Scientist: The target is a MIP18 family-like domain-containing protein from Hyphomicrobiales.

Target sequence: MGGKLERLVEIALRDVLDPEMGRSVVDLGLIYDIAATPEGQVGIVMTTTIRGCPLSGFLKEAVAAVAAGVDGVATVEVTLTYEPLWEPAMIAAE

Starting antibody Fv, numbered sequentially along each chain: VH: EVKLQESGAELVKPGASVKLSCKASGYTYSSFRVDWVKQRPGQGLEWIGNILSIIGNINYNEKFKNKATLTVDTSSSTAYMQLSSLTSDDSAVYYCARLFIDFEGGKIIKKYFWGQGTSVTVSS VL: DIVMTQSQKFMSTSVGDRVSITCKASQNIEDIVSWYQQKPGKSPKPLIYWASNRYTGVPDRFTGSRSGTDFTLTISNVQSEDLADYFCEQYDDRPRTFGAGTKLELK

Structure prediction before any mutation:
């Protein structure tokens, strides 16, 4: 159950574009983890392309709102981290 | 109660542009995402794209990237779609569909509505 | 683009019947399918998400199911208000795509 909801959240998050690079946060590798319970409690761990990005708060809010819009999601918690720091090698090859 | 009102029917000449609107009223929820969909008579639905109002992100179906321009005016709760360089292939009914989200005491309250549609006729 | 094929353009039925409307995806999309109802002159109304989950307010007589890439919307005990066009939609990959629709008509 968690895997299906996690995938649906990932699909929805492709619509969230990084304001600096204009590409999907998913494709850029900015989403480090998505974890969901069978009850629909969703946790997301994310980063930004640079530490201290002035738009990080809006990006975090957008990620939370998009995840909340997925059917089956009851709660959302988004955590911003810089461990590890993002690097270009994290961009999705496909 | 949330209501979506799309702009009225348009009769336009080939080569012109038209700007369609989708206004939300009677709500206390934040409008977050607006999807636009095209429906030609006897045809299926085609997803044009969406706009995420919080950060202004726009996602286009590649087919419509050079045809449609999506914007929002958050102060009036109105989403817009401009269609440019109109041809007879652009004659269709265009729908907006809006996702409203609010957070109350840790609970997610969401509603997804379709507008009534706007008919665009491009006369040659 | 992922093609969603609804091979039946029209289906005839009678009130009280059981009818099944099918939609085939051109590739594996798991359960990432929605169904919509559209009456003449009206906007689409969401019925089913994740292939089998009813939206709030949708009658129990509407059920969705999946077998591989084949998706089915079943209407049991058809009512006169169920006579409409029905569309499937995939949202597994961009762009989101729709079936061409199946019009349910009264015999």
């Amino acid at each position: 159950m968690g895997g299906k909801l996690e995938r649906l959240v990932e699909i929805a998050l492709r619509d969230v574009l990084d304001p600096e690079m204009g590409r999907s946060v998913v494709d850029l590798g900015l989403i480090y983890d998505i974890a969901a319970t069978p009850e629909g409690q969703v946790g997301i761990v994310m980063t930004t392309t640079i530490r201290g990005c002035p738009l990080s708060g809006f990006l975090k809010e957008a990620v939370a709102a998009v995840a909340a819009g997925v059917d089956g999601v009851a709660t959302v918690e988004v955590t911003l981290t810089y461990e590890p720091l993002w690097e270009p090698a994290m961009i999705a090859a496909e | 109660e949330v209501k979506l009102q799309e702009s009225g029917a348009e009769l336009v000449k080939p080569g012109a542009s038209v700007k369609l609107s989708c206004k939300a009223s009677g709500y206390t929820y934040s409008s977050f995402r607006v999807d636009w969909v095209k429906q030609r008579p006897g045809q299926g639905l085609e997803w044009i794209g969406n706009i995420l109002s919080i950060i202004g992100n726009i996602n286009y179906n590649e087919k419509f990237k050079n045809k449609a321009t999506l914007t929002v005016d958050t102060s009036s709760s109105t989403a817009y779609m401009q269609l440019s360089s109109l041809t007879s292939d652009d004659s269709a009914v265009y729908y907006c569909a809006r996702l409203f989200i609010d957070f109350e005491g840790g609970k997610i309250i969401k509603k997804y509505f379709w507008g009534q549609g706007t008919s665009v006729t491009v006369s040659s | 683009d992922i093609v969603m094929t609804q091979s039946q353009k029209f289906m005839s039925t009678s009130v009280g019947d059981r009818v099944s409307i099918t939609c085939k995806a051109s590739q594996n999309i798991e359960d990432i399918v929605s169904w919509y109802q559209q009456k003449p002159g009206k906007s689409p109304k969401p019925l089913i998400y994740w292939a089998s989950n009813r939206y709030t307010g949708v009658p129990d007589r509407f059920t969705g199911s999946r077998s591989g890439t084949d998706f089915t919307l079943t209407i049991s005990n058809v009512q006169s208000e169920d006579l409409a066009d029905y569309f499937c939609e995939q949202y597994d990959d961009r762009p989101r795509t729709f079936g061409a629709g199946t019009k349910l008509e009264l015999k």

All structures and outcomes here are computed, not measured.

What happens with H:I55R+L:D93L, taking H: and L: as the heavy and light chains and leaving target residues unprefixed?

Colleague: It ranks lower than the start, which we keep. H:I55, in CDR-H2, rests against F58, L59 and A62, while L:D93 only grazes R14. The variant has no reliable predicted placement. A charged arginine may suit that nonpolar patch poorly, but the two mutations can't be judged separately.

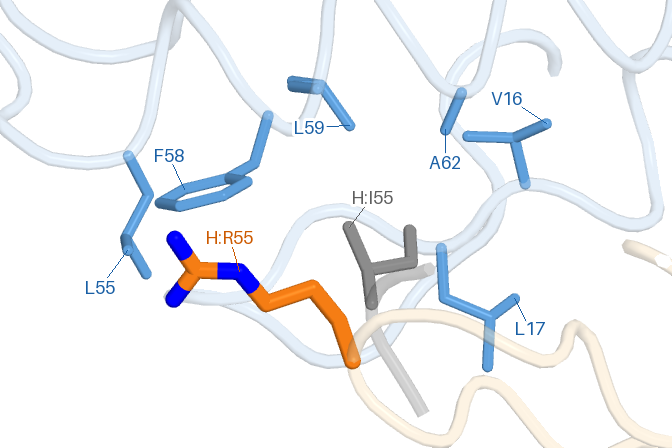
H:I55R is overlaid on the earlier pose near F58, L59 and A62, with the old side chain gray, the new one orange and target residues blue. Dashes in these pictures mark polar contacts in a single prediction; only those that persist from model to model count as bonds in the text.

Scientist: What about H:V34A, in CDR-H1?

Colleague: That ranks higher and becomes the best design so far. Neither valine nor alanine touches the target consistently, and L:D31 loses its packing against K4. The contacts don't explain the gain.

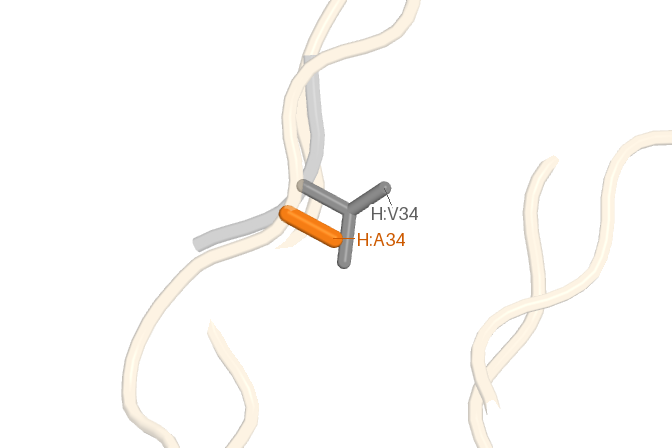
H:V34A is shown with no target residue close enough to draw.

Scientist: And adding L:Y55K, in CDR-L2?

Colleague: It ranks higher again, so we carry it forward. The tyrosine hydrogen-bonds to D71 and lies against it. Lysine keeps the packing and forms a salt bridge, so charge pairing with this acidic loop residue plausibly helps. Elsewhere, H:I54 reaches F58 and H:F103 reaches A64, while H:K110 loses its packing on G69.

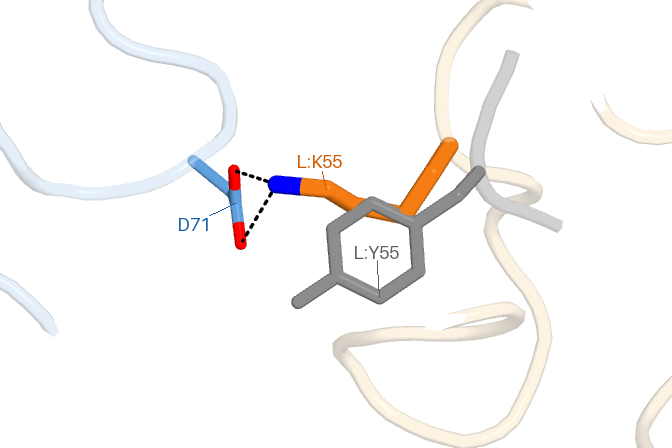
L:Y55K is shown beside target D71.

Scientist: How does H:I108S fare, in CDR-H3?

Colleague: It ranks lower and is dropped. Isoleucine covers A68, A74 and T75. Serine retains A68 and hydrogen-bonds to the backbone of A74, but gives up the other packing. Among other shifts, H:K110 loses its hydrogen bond to the backbone of V70. The new polar contacts apparently don't make up for what is lost.

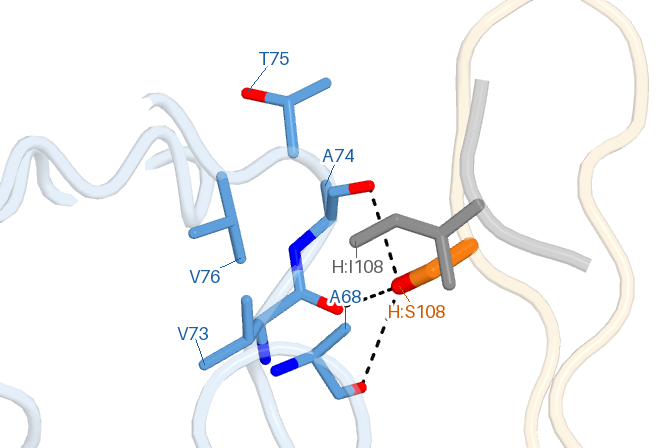
H:I108S is shown with A68 and target residues V73 to V76.

Scientist: What does H:L52N do in CDR-H2?

Colleague: The design ranks far lower, so leucine stays. H:L52 sits against V16 and V66, and with asparagine the model finds no dependable binding arrangement. The two side chains are similar in size, which suggests that the problem is putting a polar amide against two valines.

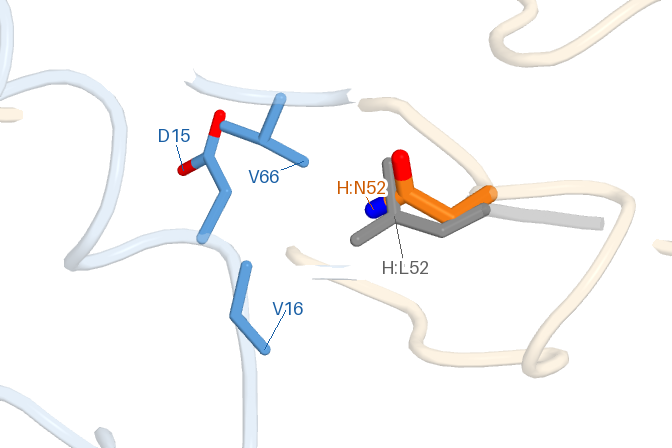
H:L52N is shown near D15, V16 and V66.

Scientist: And L:D92Y, in CDR-L3?

Colleague: This one ranks higher and is the new best design so far. The aspartate has a salt bridge with R7 and a backbone hydrogen bond to R14, whereas tyrosine merely brushes R7, I11 and R14. L:D31 regains its packing on K4, and L:K55 loses its packing on D71. These contacts offer no clear reason for the gain, but that salt bridge is evidently dispensable in the prediction.

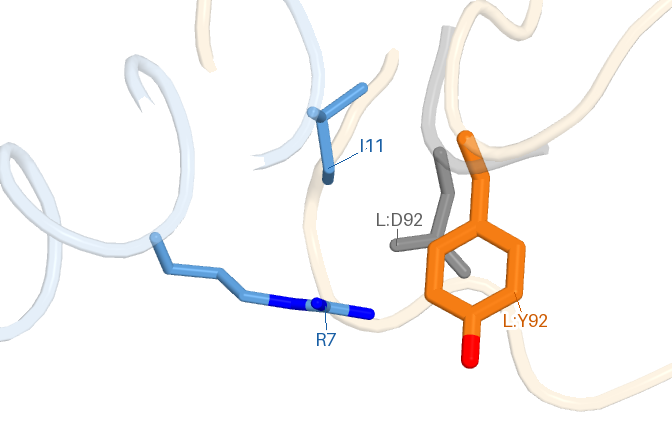
L:D92Y is shown near R7 and I11.

Scientist: Suppose we add H:I58V+H:K107E.

Colleague: The pair ranks higher, and both are kept. In CDR-H2, H:58 hardly reaches L17 as either isoleucine or valine. In CDR-H3, H:107 has no consistent target contact with either charge. The contacts don't account for the improvement, and neither mutation can be credited alone.

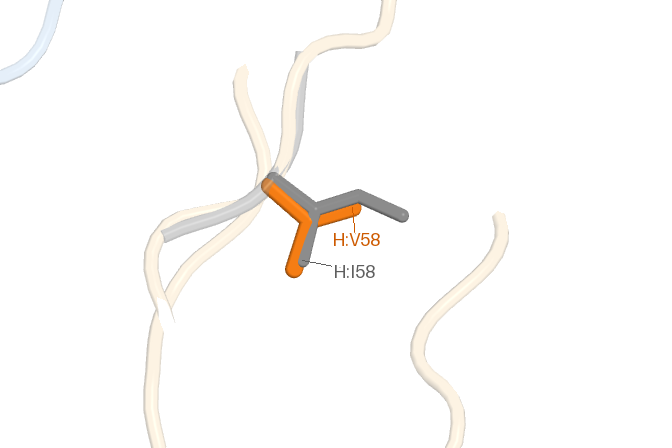
H:I58V is shown with no target residue near enough to include.

Scientist: What comes of H:N57S+L:I32A?

Colleague: It ranks about the same, so the best design so far stands. H:N57, in CDR-H2, hydrogen-bonds to the backbones of D15 and L17; serine keeps the L17 bond and the packing there. L:I32, in CDR-L1, lies against L8 and I11, while alanine only skims I11. Meanwhile L:Y49 picks up L8 and L:W50 picks up I11, so these aromatic residues may compensate for the smaller side chain.

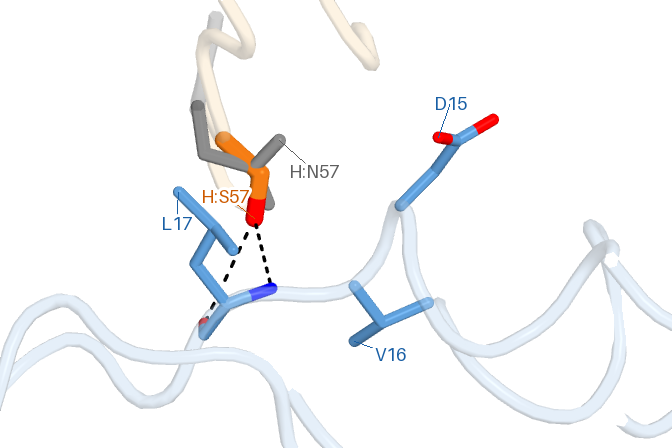
H:N57S is shown beside D15, V16 and L17.

Scientist: How about H:L99I, in CDR-H3?

Colleague: It ranks lower, and we stay with leucine. Both isomers pack against G69, and H:Y112 even gains a hydrogen bond to that residue's backbone. Isoleucine branches closer to the main chain and might fit less comfortably, but the contacts don't show why it falls behind.

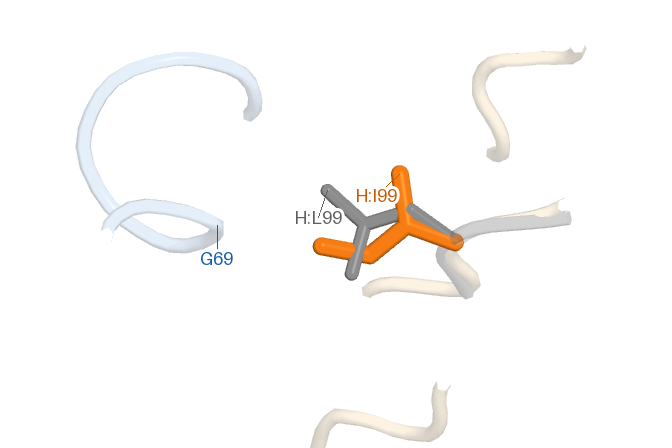
H:L99I is shown next to G69.

Scientist: And the opposite swap in that loop, H:I101L?

Colleague: That also ranks lower and isn't kept. Either side chain meets A65 and A68 on the target helix, but the surroundings change. H:F103 loses A64 and H:I108 loses V73, while H:F32 gains A65 and V66, and H:E107 gains A74. The branching at H:101 may influence how the rest of the loop settles.

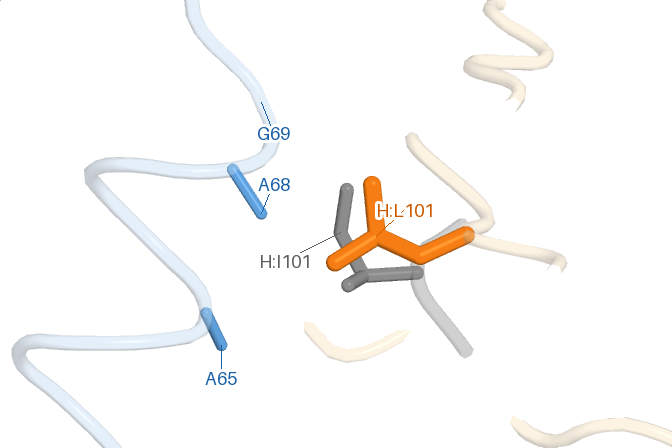
H:I101L is shown with A65, A68 and G69.

Scientist: Where does H:L52D+L:E30M land?

Colleague: It ranks far lower and is set aside. Aspartate at H:52 loses V16 and V66 and holds no stable target contact, while nearby H:I55 loses P19 and L59. In CDR-L1, methionine gives up the salt bridge from L:E30 to R7 and lies against K4 instead. Either mutation could hurt, though the drop fits the earlier result with a polar residue at H:52.

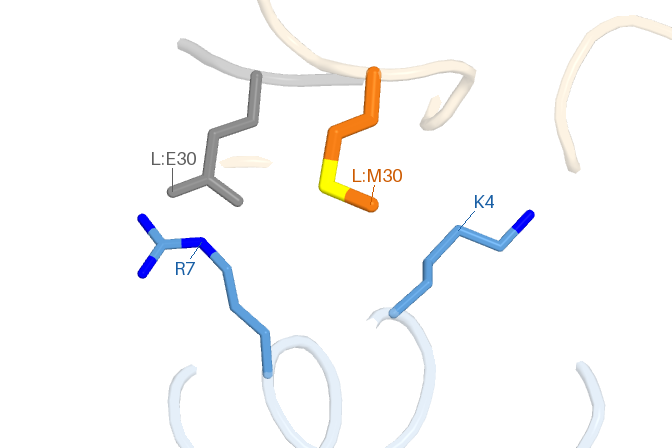
L:E30M is shown near K4 and R7.

Scientist: What about L:R94Y, in CDR-L3?

Colleague: The ranking is far lower, so arginine remains. L:R94 forms a salt bridge with D15, and the tyrosine variant has no trustworthy modelled position on the target. D15 also receives a hydrogen bond from H:N50, and its backbone bonds to H:N57 and H:N59. A neutral ring probably can't replace the positive charge in this polar cluster.

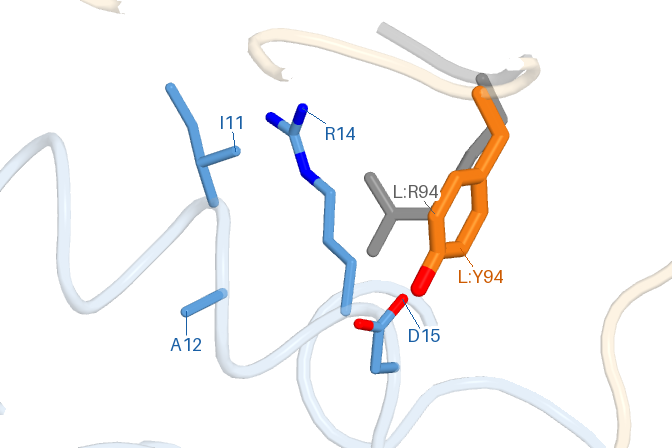
L:R94Y is overlaid on the earlier pose near I11, A12, R14 and D15.

Scientist: And H:V58T+H:I108V?

Colleague: It ranks about level with the best design so far, which we retain. H:58 still makes only glancing contact with L17. Valine at H:108 loses V73 but keeps A68, A74 and T75, and adds a hydrogen bond between its backbone and that of A74. Elsewhere, H:I55 loses P19. A smaller branched, nonpolar residue seems tolerable at H:108, at least in this pairing.

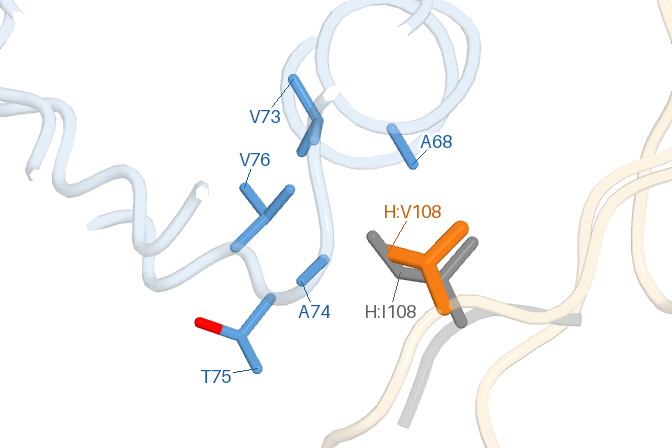
H:I108V is shown alongside A68, V73, A74, T75 and V76.

Scientist: What is the result of H:L52K+L:Y49L?

Colleague: It ranks far lower, and neither mutation is kept. The originals put H:L52 against V16 and V66, and the framework residue L:Y49 against D71. The variant can't be placed with confidence. Lysine's charge probably suits the valines poorly, in line with the other H:52 variants, but losing the tyrosine may contribute too.

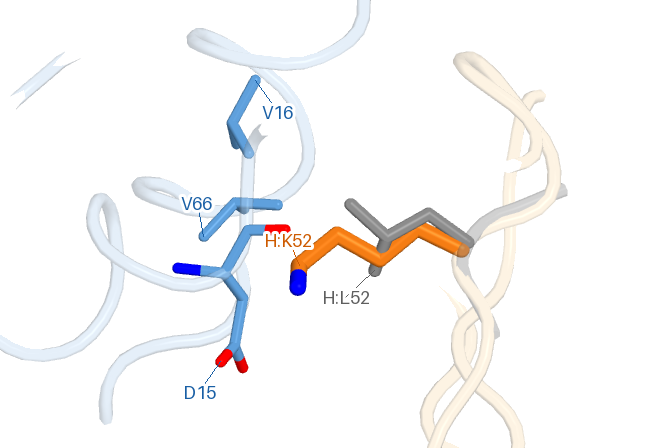
H:L52K is overlaid on the earlier pose near D15, V16 and V66.

Scientist: How does H:I108H compare?

Colleague: It ranks lower, so isoleucine stays. Histidine keeps A68 and T75, reaches V76 and has the backbone hydrogen bond with A74, but no longer packs on V73 or A74. H:I101 also loses A65, and H:F103 loses A64 and A68. The polar ring may disturb how the loop lies along the helix. All three H:108 variants have that backbone bond, and none ranks higher.

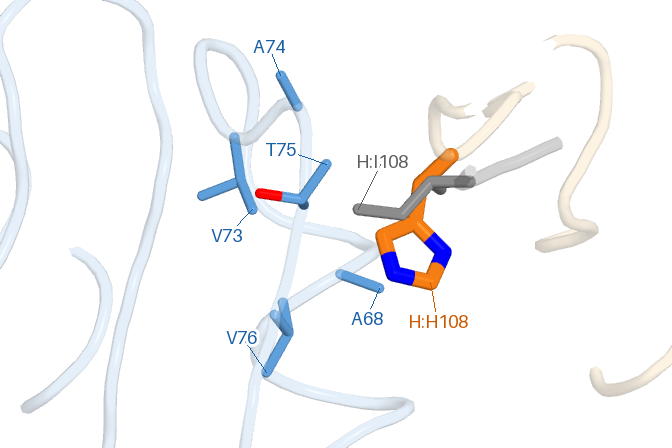
H:I108H is shown with A68 and the target stretch from V73 to V76.

Scientist: Which design is best overall?

Colleague: The one carrying H:V34A+H:I58V+H:K107E+L:Y55K+L:D92Y. It ranks far higher than the start, and its interface is predicted with confidence.

Final sequence: VH: EVKLQESGAELVKPGASVKLSCKASGYTYSSFRADWVKQRPGQGLEWIGNILSIIGNVNYNEKFKNKATLTVDTSSSTAYMQLSSLTSDDSAVYYCARLFIDFEGGEIIKKYFWGQGTSVTVSS VL: DIVMTQSQKFMSTSVGDRVSITCKASQNIEDIVSWYQQKPGKSPKPLIYWASNRKTGVPDRFTGSRSGTDFTLTISNVQSEDLADYFCEQYYDRPRTFGAGTKLELK

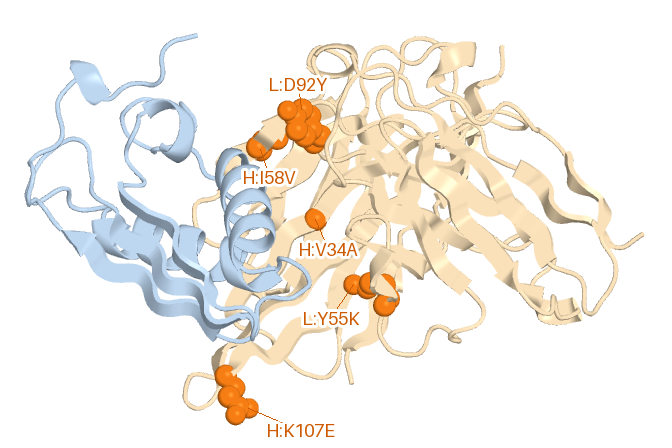
The final complex shows the target in pale blue and the binder in pale orange, with side chains that differ from the start as orange spheres.

Scientist: So what does this target want from a binder?

Colleague: The predictions favor nonpolar side chains over its hydrophobic surface. That means leucine at H:52 against V16 and V66, with H:I55 covering P19, L59 and A62. Along the helix from A64 to G69, they favor H:L99 and H:I101 over their isomers, alongside H:F103, and isoleucine or perhaps valine at H:108.

They also favor positive partners for two acidic residues: L:R94 for D15, supported by the CDR-H2 asparagines, and L:K55 for D71. On the target's first helix, L:E30 and L:D31 pair with R7 and K4, and L:W50 covers L5 and L8, though no design isolates their contributions. Tyrosine is preferred to aspartate at L:92, and positions with little or no target contact, such as H:34, can still matter.

The predictions argue against polar or charged residues at H:52, serine or histidine at H:108, and replacing the arginine at L:94 with tyrosine.